Q: What are the target and the starting binder?

A: The target is an Nmd3 N-terminal domain-containing protein from the DPANN group, possibly just one domain of it: MKKERHFGYYEAILQLREVNQDVLEFSLDEIEKRNVSIAKAVKLKTGVDYYLSDQQFTKALGKKLQKKFGGQLVVTAKLFGVRKGKEVYRVTVLFRVIHVKRGDTISYQGEEWLVKAITKHISAFNEHTKKKIHIQFKDARKIKVIS

The starting design is a 65-residue minibinder: QEEEEDEEEAEEEKEEEAEEIFASIKNKSQRESILAILKAMASGEDVKFTIKELKIALRILYALQ

Q: Where do they meet?

A: The binder's second and third helices and the loop between them face a target helix, around Leu28, and neighbouring strands, around Ala41 and Tyr50. Every structure and binding outcome here comes from computation rather than measurement. Each candidate is compared with the reference, the best design so far.

Q: Should K48R go into an affinity-maturation round?

A: It is optional, as predicted binding is unaffected. The binder's loop residue Lys48 rests against target Phe7, and arginine, also long and positive, does the same. The reference stays.

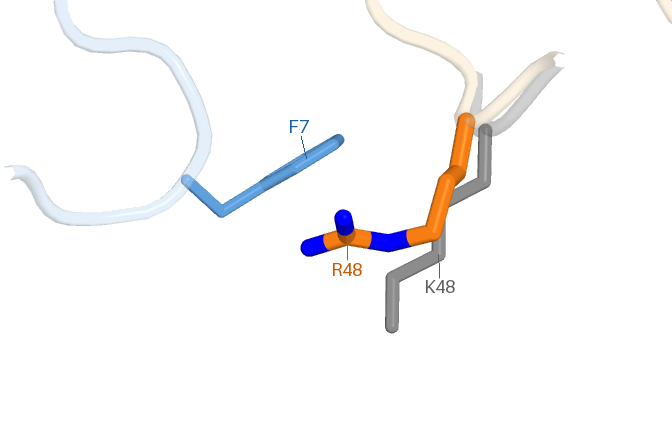
K48R beside target Phe7, with the old side chain gray, the new one orange and target residues blue. The close-ups each come from a single predicted structure, whose polar contacts are dashed; the description keeps to bonds found in a majority of the models.

Q: True or false: R59K would boost affinity.

A: False; predicted affinity stays level. Either side chain at this third-helix position only grazes target Gln21 and Glu25. Binder Ile51 loses its contact with target Leu28, at no evident cost.

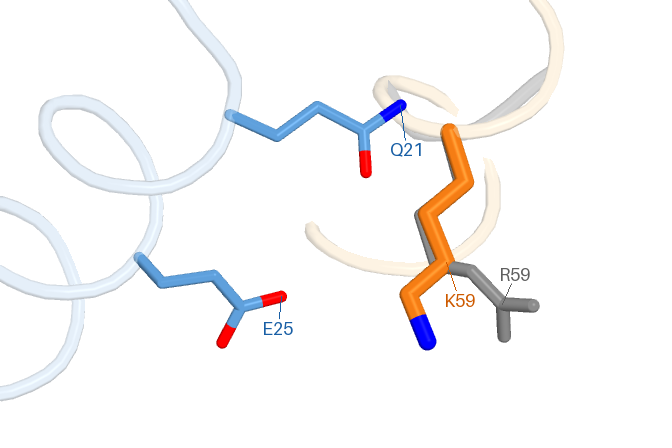
R59K with target Gln21 and Glu25.

Q: How does E19Q affect the favourability of binding?

A: It is computed to be unaffected. Neither residue at this first-helix position makes steady contact with the target, so removing the charge probably matters little.

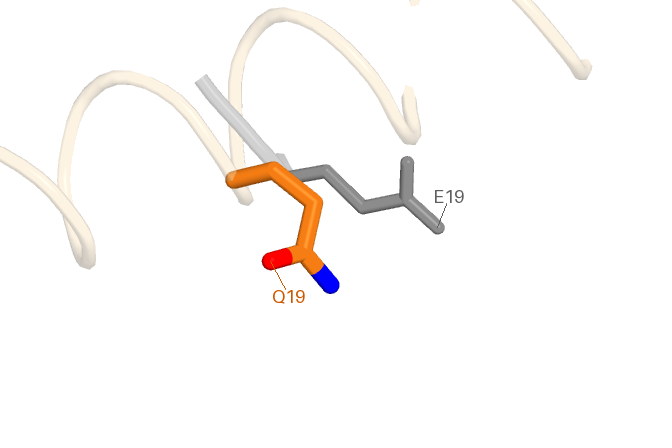
E19Q, with no target residue close enough to draw.

Q: Is binding enhanced by L54F?

A: No, it is predicted to be diminished. Leu54, in the binder's third helix, sits against target Leu28 and Ala41. With phenylalanine the pose becomes uncertain, perhaps because the ring is too bulky there.

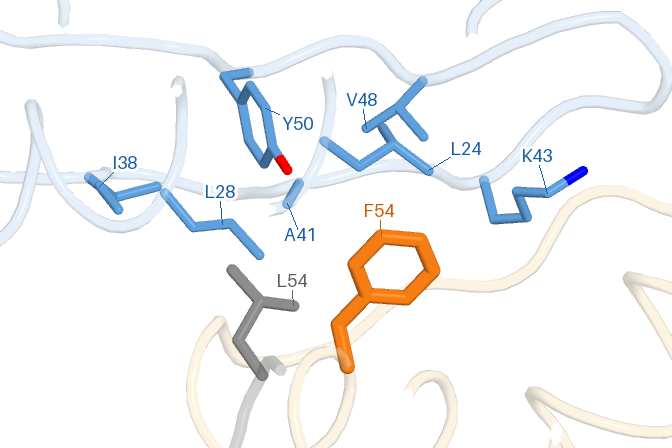
L54F among target residues including Leu28, Ala41 and Tyr50.

Q: Is complex formation favoured or disfavoured by Y62R?

A: Disfavoured, in the prediction. The binder's third-helix Tyr62 lies against target Gln21, Leu24, Lys43 and Val48, whereas the arginine candidate cannot be placed reliably. Trading a broad ring for a positive charge near that lysine may be the cause.

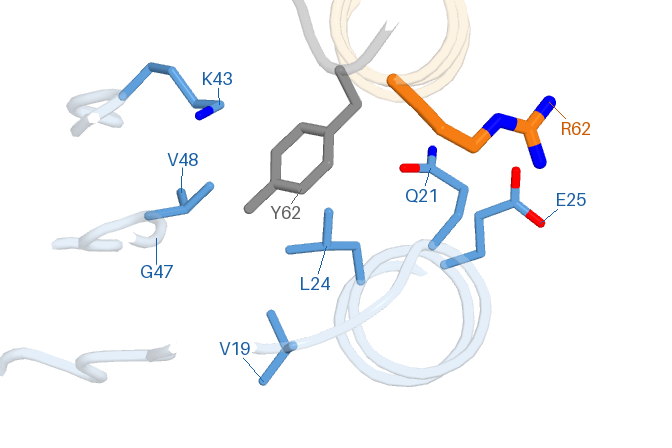
Y62R with target residues including Gln21, Leu24, Lys43 and Val48.

Q: Is binding preserved with Q65Y?

A: No, modelled binding is reduced. Gln65 ends the binder and leans on target Lys43. Tyrosine leaves the arrangement in doubt, and may suit that spot less than a flexible amide does.

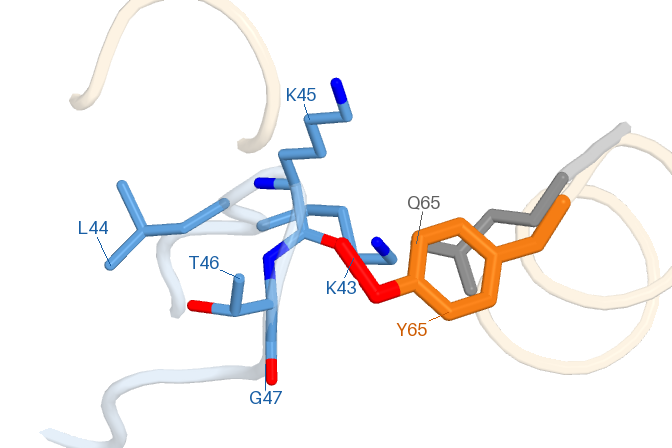
Q65Y near target Lys43 and Lys45.

Q: Should F49Q go forward for maturation?

A: No; it is predicted to undermine binding severely. The binder's loop residue Phe49 covers target Ile38 and Lys40. Glutamine yields no dependable pose, probably for want of that hydrophobic surface.

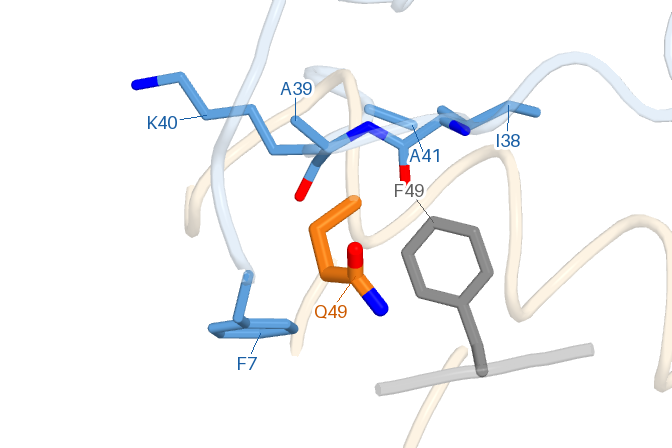
F49Q laid onto the reference pose, with target residues including Ile38 and Lys40.

Q: True or false: F49E would raise affinity.

A: False; predicted affinity falls steeply. Glutamate could in principle pair with target Lys40, but again no clear pose emerges. Both polar replacements suggest that covering target Ile38 is what counts.

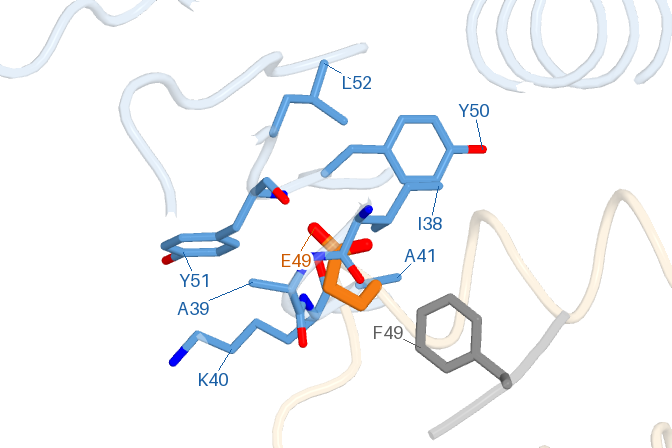
F49E laid onto the reference pose, with target residues including Ile38, Lys40 and Tyr50.

Q: What does L54I do to the favourability of binding?

A: It goes down in the model. Isoleucine matches leucine's size but branches nearer the backbone, and the fit against target Leu28 and Ala41 becomes uncertain. Taken with L54F, this suggests that shape matters beyond hydrophobicity.

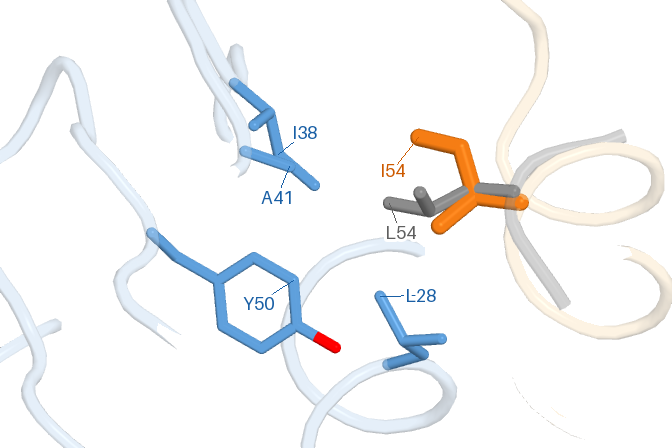
L54I with target Leu28, Ile38, Ala41 and Tyr50.

Q: Does I51H enhance binding?

A: No, predicted binding is essentially unaltered. Ile51, early in the binder's third helix, touches target Leu28, Glu32 and Ile38. Histidine keeps Glu32 and exchanges the others for Ile31, apparently an even trade. The starting design remains the reference.

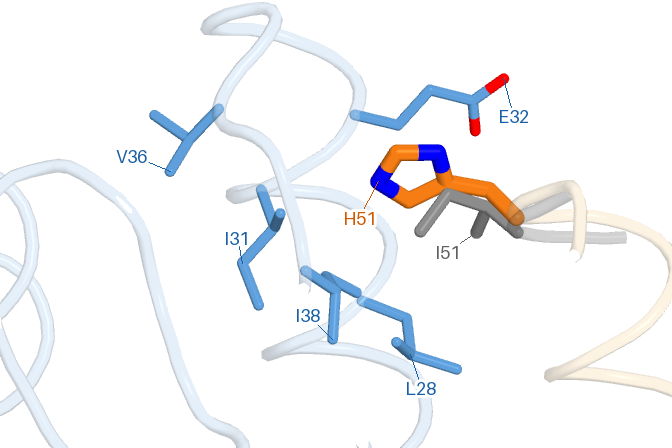
I51H with target residues including Leu28, Ile31, Glu32 and Ile38.

Q: Does V47M favour or disfavour the complex?

A: It is predicted to favour it. The binder's Val47 only brushes target Phe7, while Met47 forms a backbone-to-backbone hydrogen bond with target Ala39. The side chain presumably acts indirectly, letting the loop settle against the strand. This candidate becomes the reference.

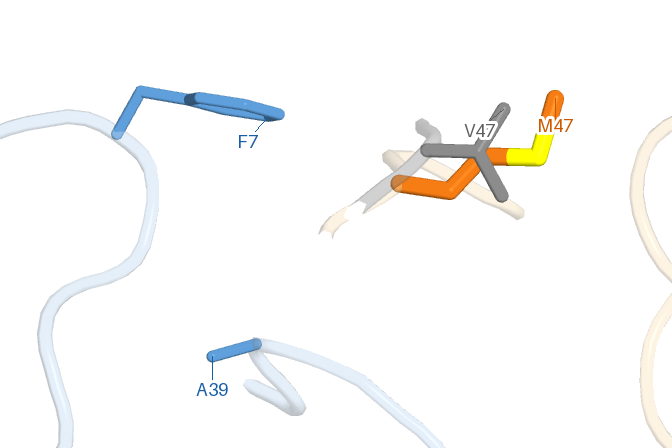
V47M with target Phe7 and Ala39.

Q: Is binding preserved with I51W?

A: No, it is computed to be greatly reduced. The binder's Ile51 sits against target Leu28 and Glu32, and tryptophan gives no trustworthy pose. Since histidine is tolerated, the larger double ring probably exceeds the available room.

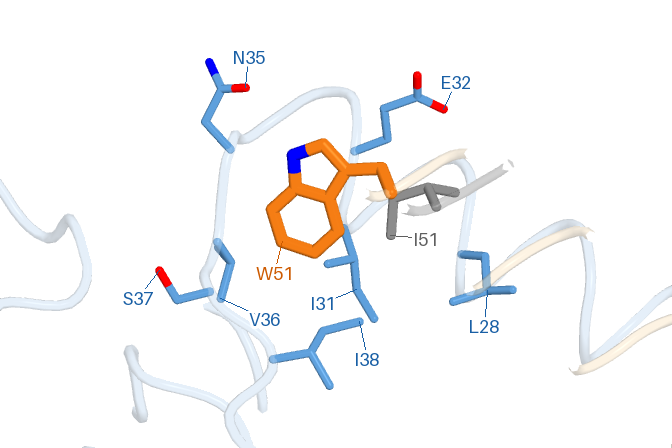
I51W with target residues including Leu28, Ile31 and Glu32.

Q: Does M41E belong in a maturation round?

A: No; predicted binding suffers badly. Met41, in the binder's second helix, rests on target Ala41 and shares a backbone hydrogen bond with target Lys43. Glutamate leaves the pose unresolved, plausibly because burying a charge against alanine is costly.

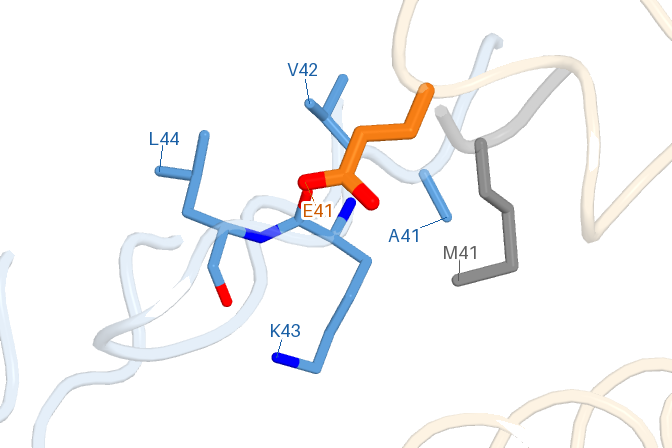
M41E laid onto the reference pose, with target Ala41, Val42, Lys43 and Leu44.

Q: True or false: M47I would boost affinity.

A: False; computed affinity goes down. The backbone bond to target Ala39 disappears, as does the one between binder Met41 and target Lys43. Isoleucine, like the original valine, branches beside the backbone, which may hinder this loop's approach.

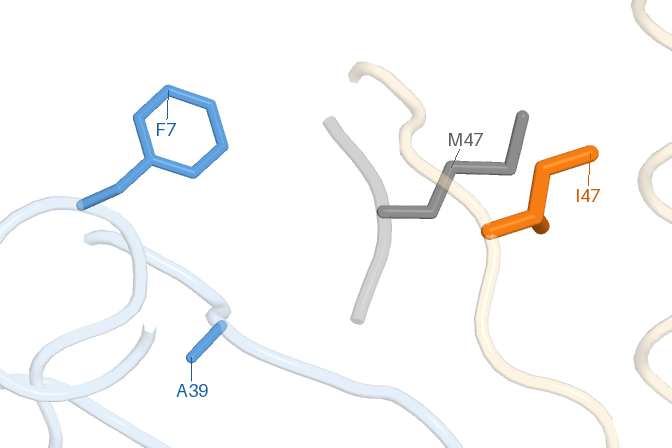
M47I with target Phe7 and Ala39.

Q: How is the favourability of binding affected by D46P?

A: It goes up in the prediction. The binder's Asp46 touches target Phe7, and proline keeps that contact while adding target Lys40. Its ring offers nonpolar surface and may also stiffen the loop. The new reference carries V47M+D46P.

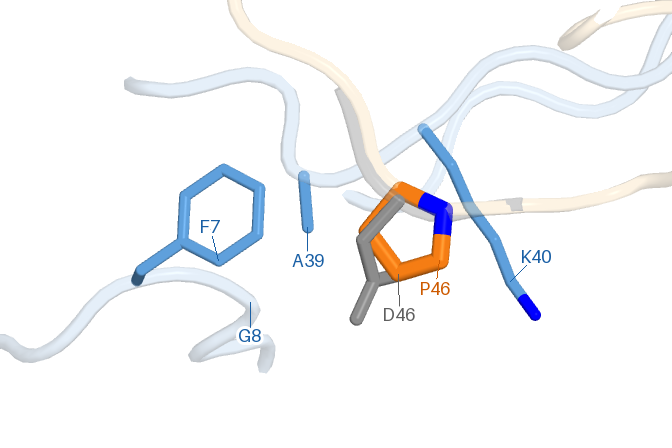
D46P with target Phe7, Gly8, Ala39 and Lys40.

Q: Is binding enhanced by E45D?

A: No, it is essentially unaltered in the model. Both acids at this loop position scarcely reach target Lys40. Binder Arg59 loses the contact with target Gln21 and the salt bridge to target Glu25 that it has in the current reference, without apparent penalty.

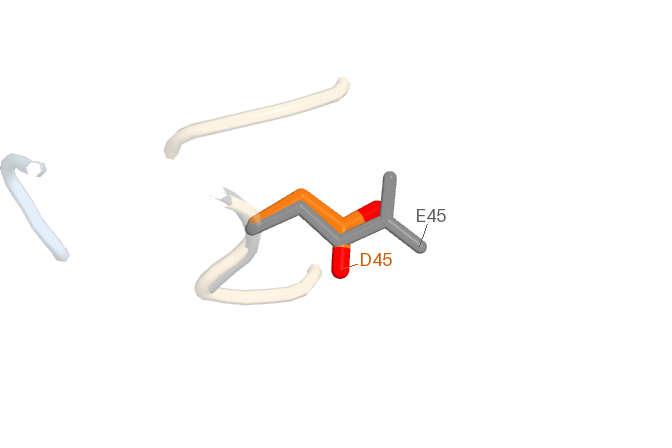
E45D, with no target residue near enough to show.

Q: Is complex formation favoured or disfavoured by E45H?

A: Neither, by prediction. Histidine also just skims target Lys40, so a negative charge seems unnecessary here. Binder Met41 gains packing against target Lys43, but the reference stays.

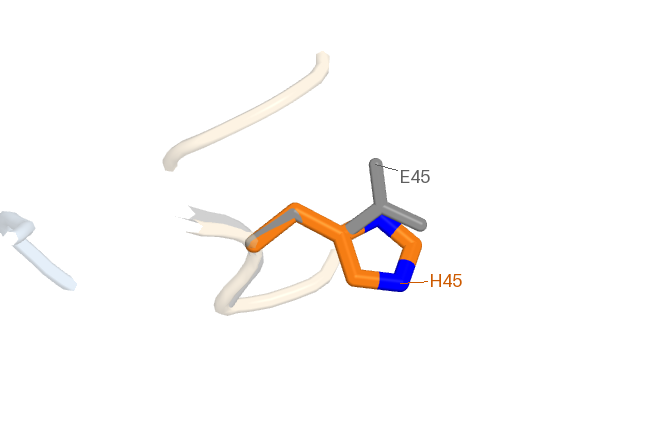
E45H, with no target residue within drawing range.

Q: Is binding preserved with I37L?

A: Preserved and improved, according to the model. Neither residue at this second-helix position steadily touches the target. Elsewhere, binder Leu54 gains target Tyr50, and binder Lys55 forms a salt bridge with target Glu25, while binder Arg59 releases Glu25 and Gln21. Leucine may shift how the binder's helices pack, though the contacts do not establish that. The mutation joins the reference.

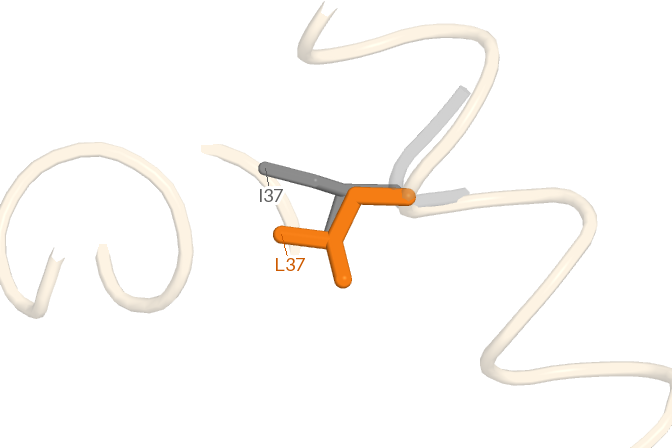
I37L, with no target residue close enough to appear.

Q: Should Q65L go into a maturation round?

A: No; it is expected to weaken binding sharply. In this reference, binder Gln65 hydrogen-bonds to target Lys43. Leucine's side chain cannot, and only grazes target Lys43 and Lys45, while binder Ile51 loses target Leu28. Together with Q65Y, this suggests that the amide is useful.

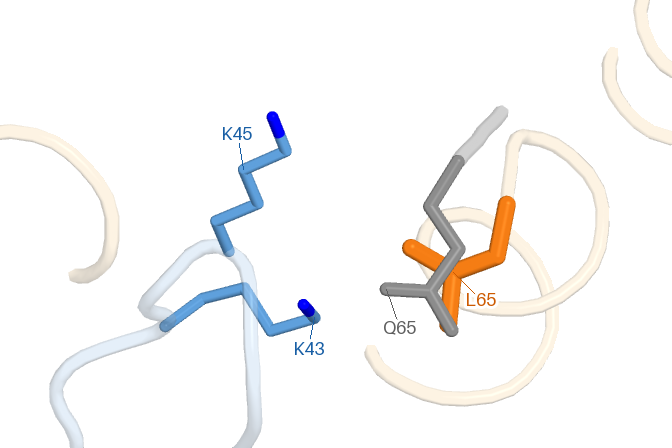
Q65L with target Lys43 and Lys45.

Q: Which design comes out best?

A: The one carrying I37L+D46P+V47M, which has a confidently modelled interface and far better predicted binding than the start: QEEEEDEEEAEEEKEEEAEEIFASIKNKSQRESILALLKAMASGEPMKFTIKELKIALRILYALQ

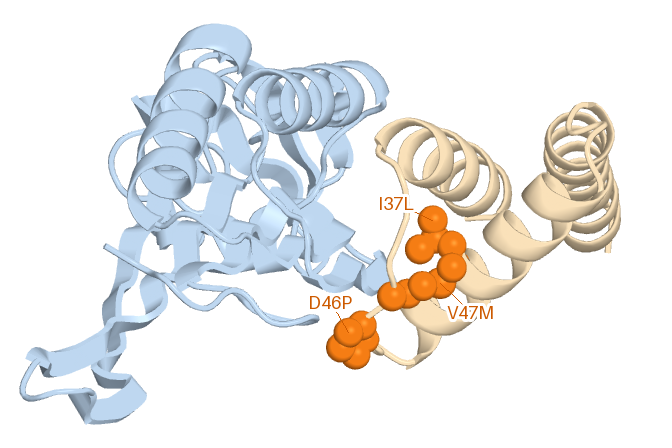
The final complex, with the target pale blue, the binder pale orange and the changed side chains as orange spheres.

Q: What does this target want from a binder?

A: The predictions favour well-fitted hydrophobic side chains: binder Met41 on target Ala41, Phe49 on target Ile38, Leu54 against target Leu28, Ala41 and Tyr50, and Tyr62 on target Leu24 and Lys43. Binder position 51 accepts isoleucine or histidine.

They also favour backbone hydrogen bonds from binder Met41, Gly44 and Met47 to target Lys43, Lys40 and Ala39, apparently supported by proline at 46 and an unbranched side chain at 47. Leucine is preferred at binder position 37, and glutamine at 65. Binder Lys55 bridges to target Glu25 and Asp29, though no candidate tests it.

Binder positions 19, 45, 48 and 59 tolerate the changes tried. The predictions argue against glutamate at 41, polar residues at 49, arginine at 62, tryptophan at 51, valine or isoleucine at 47, and even hydrophobic substitutes for Leu54 or Gln65.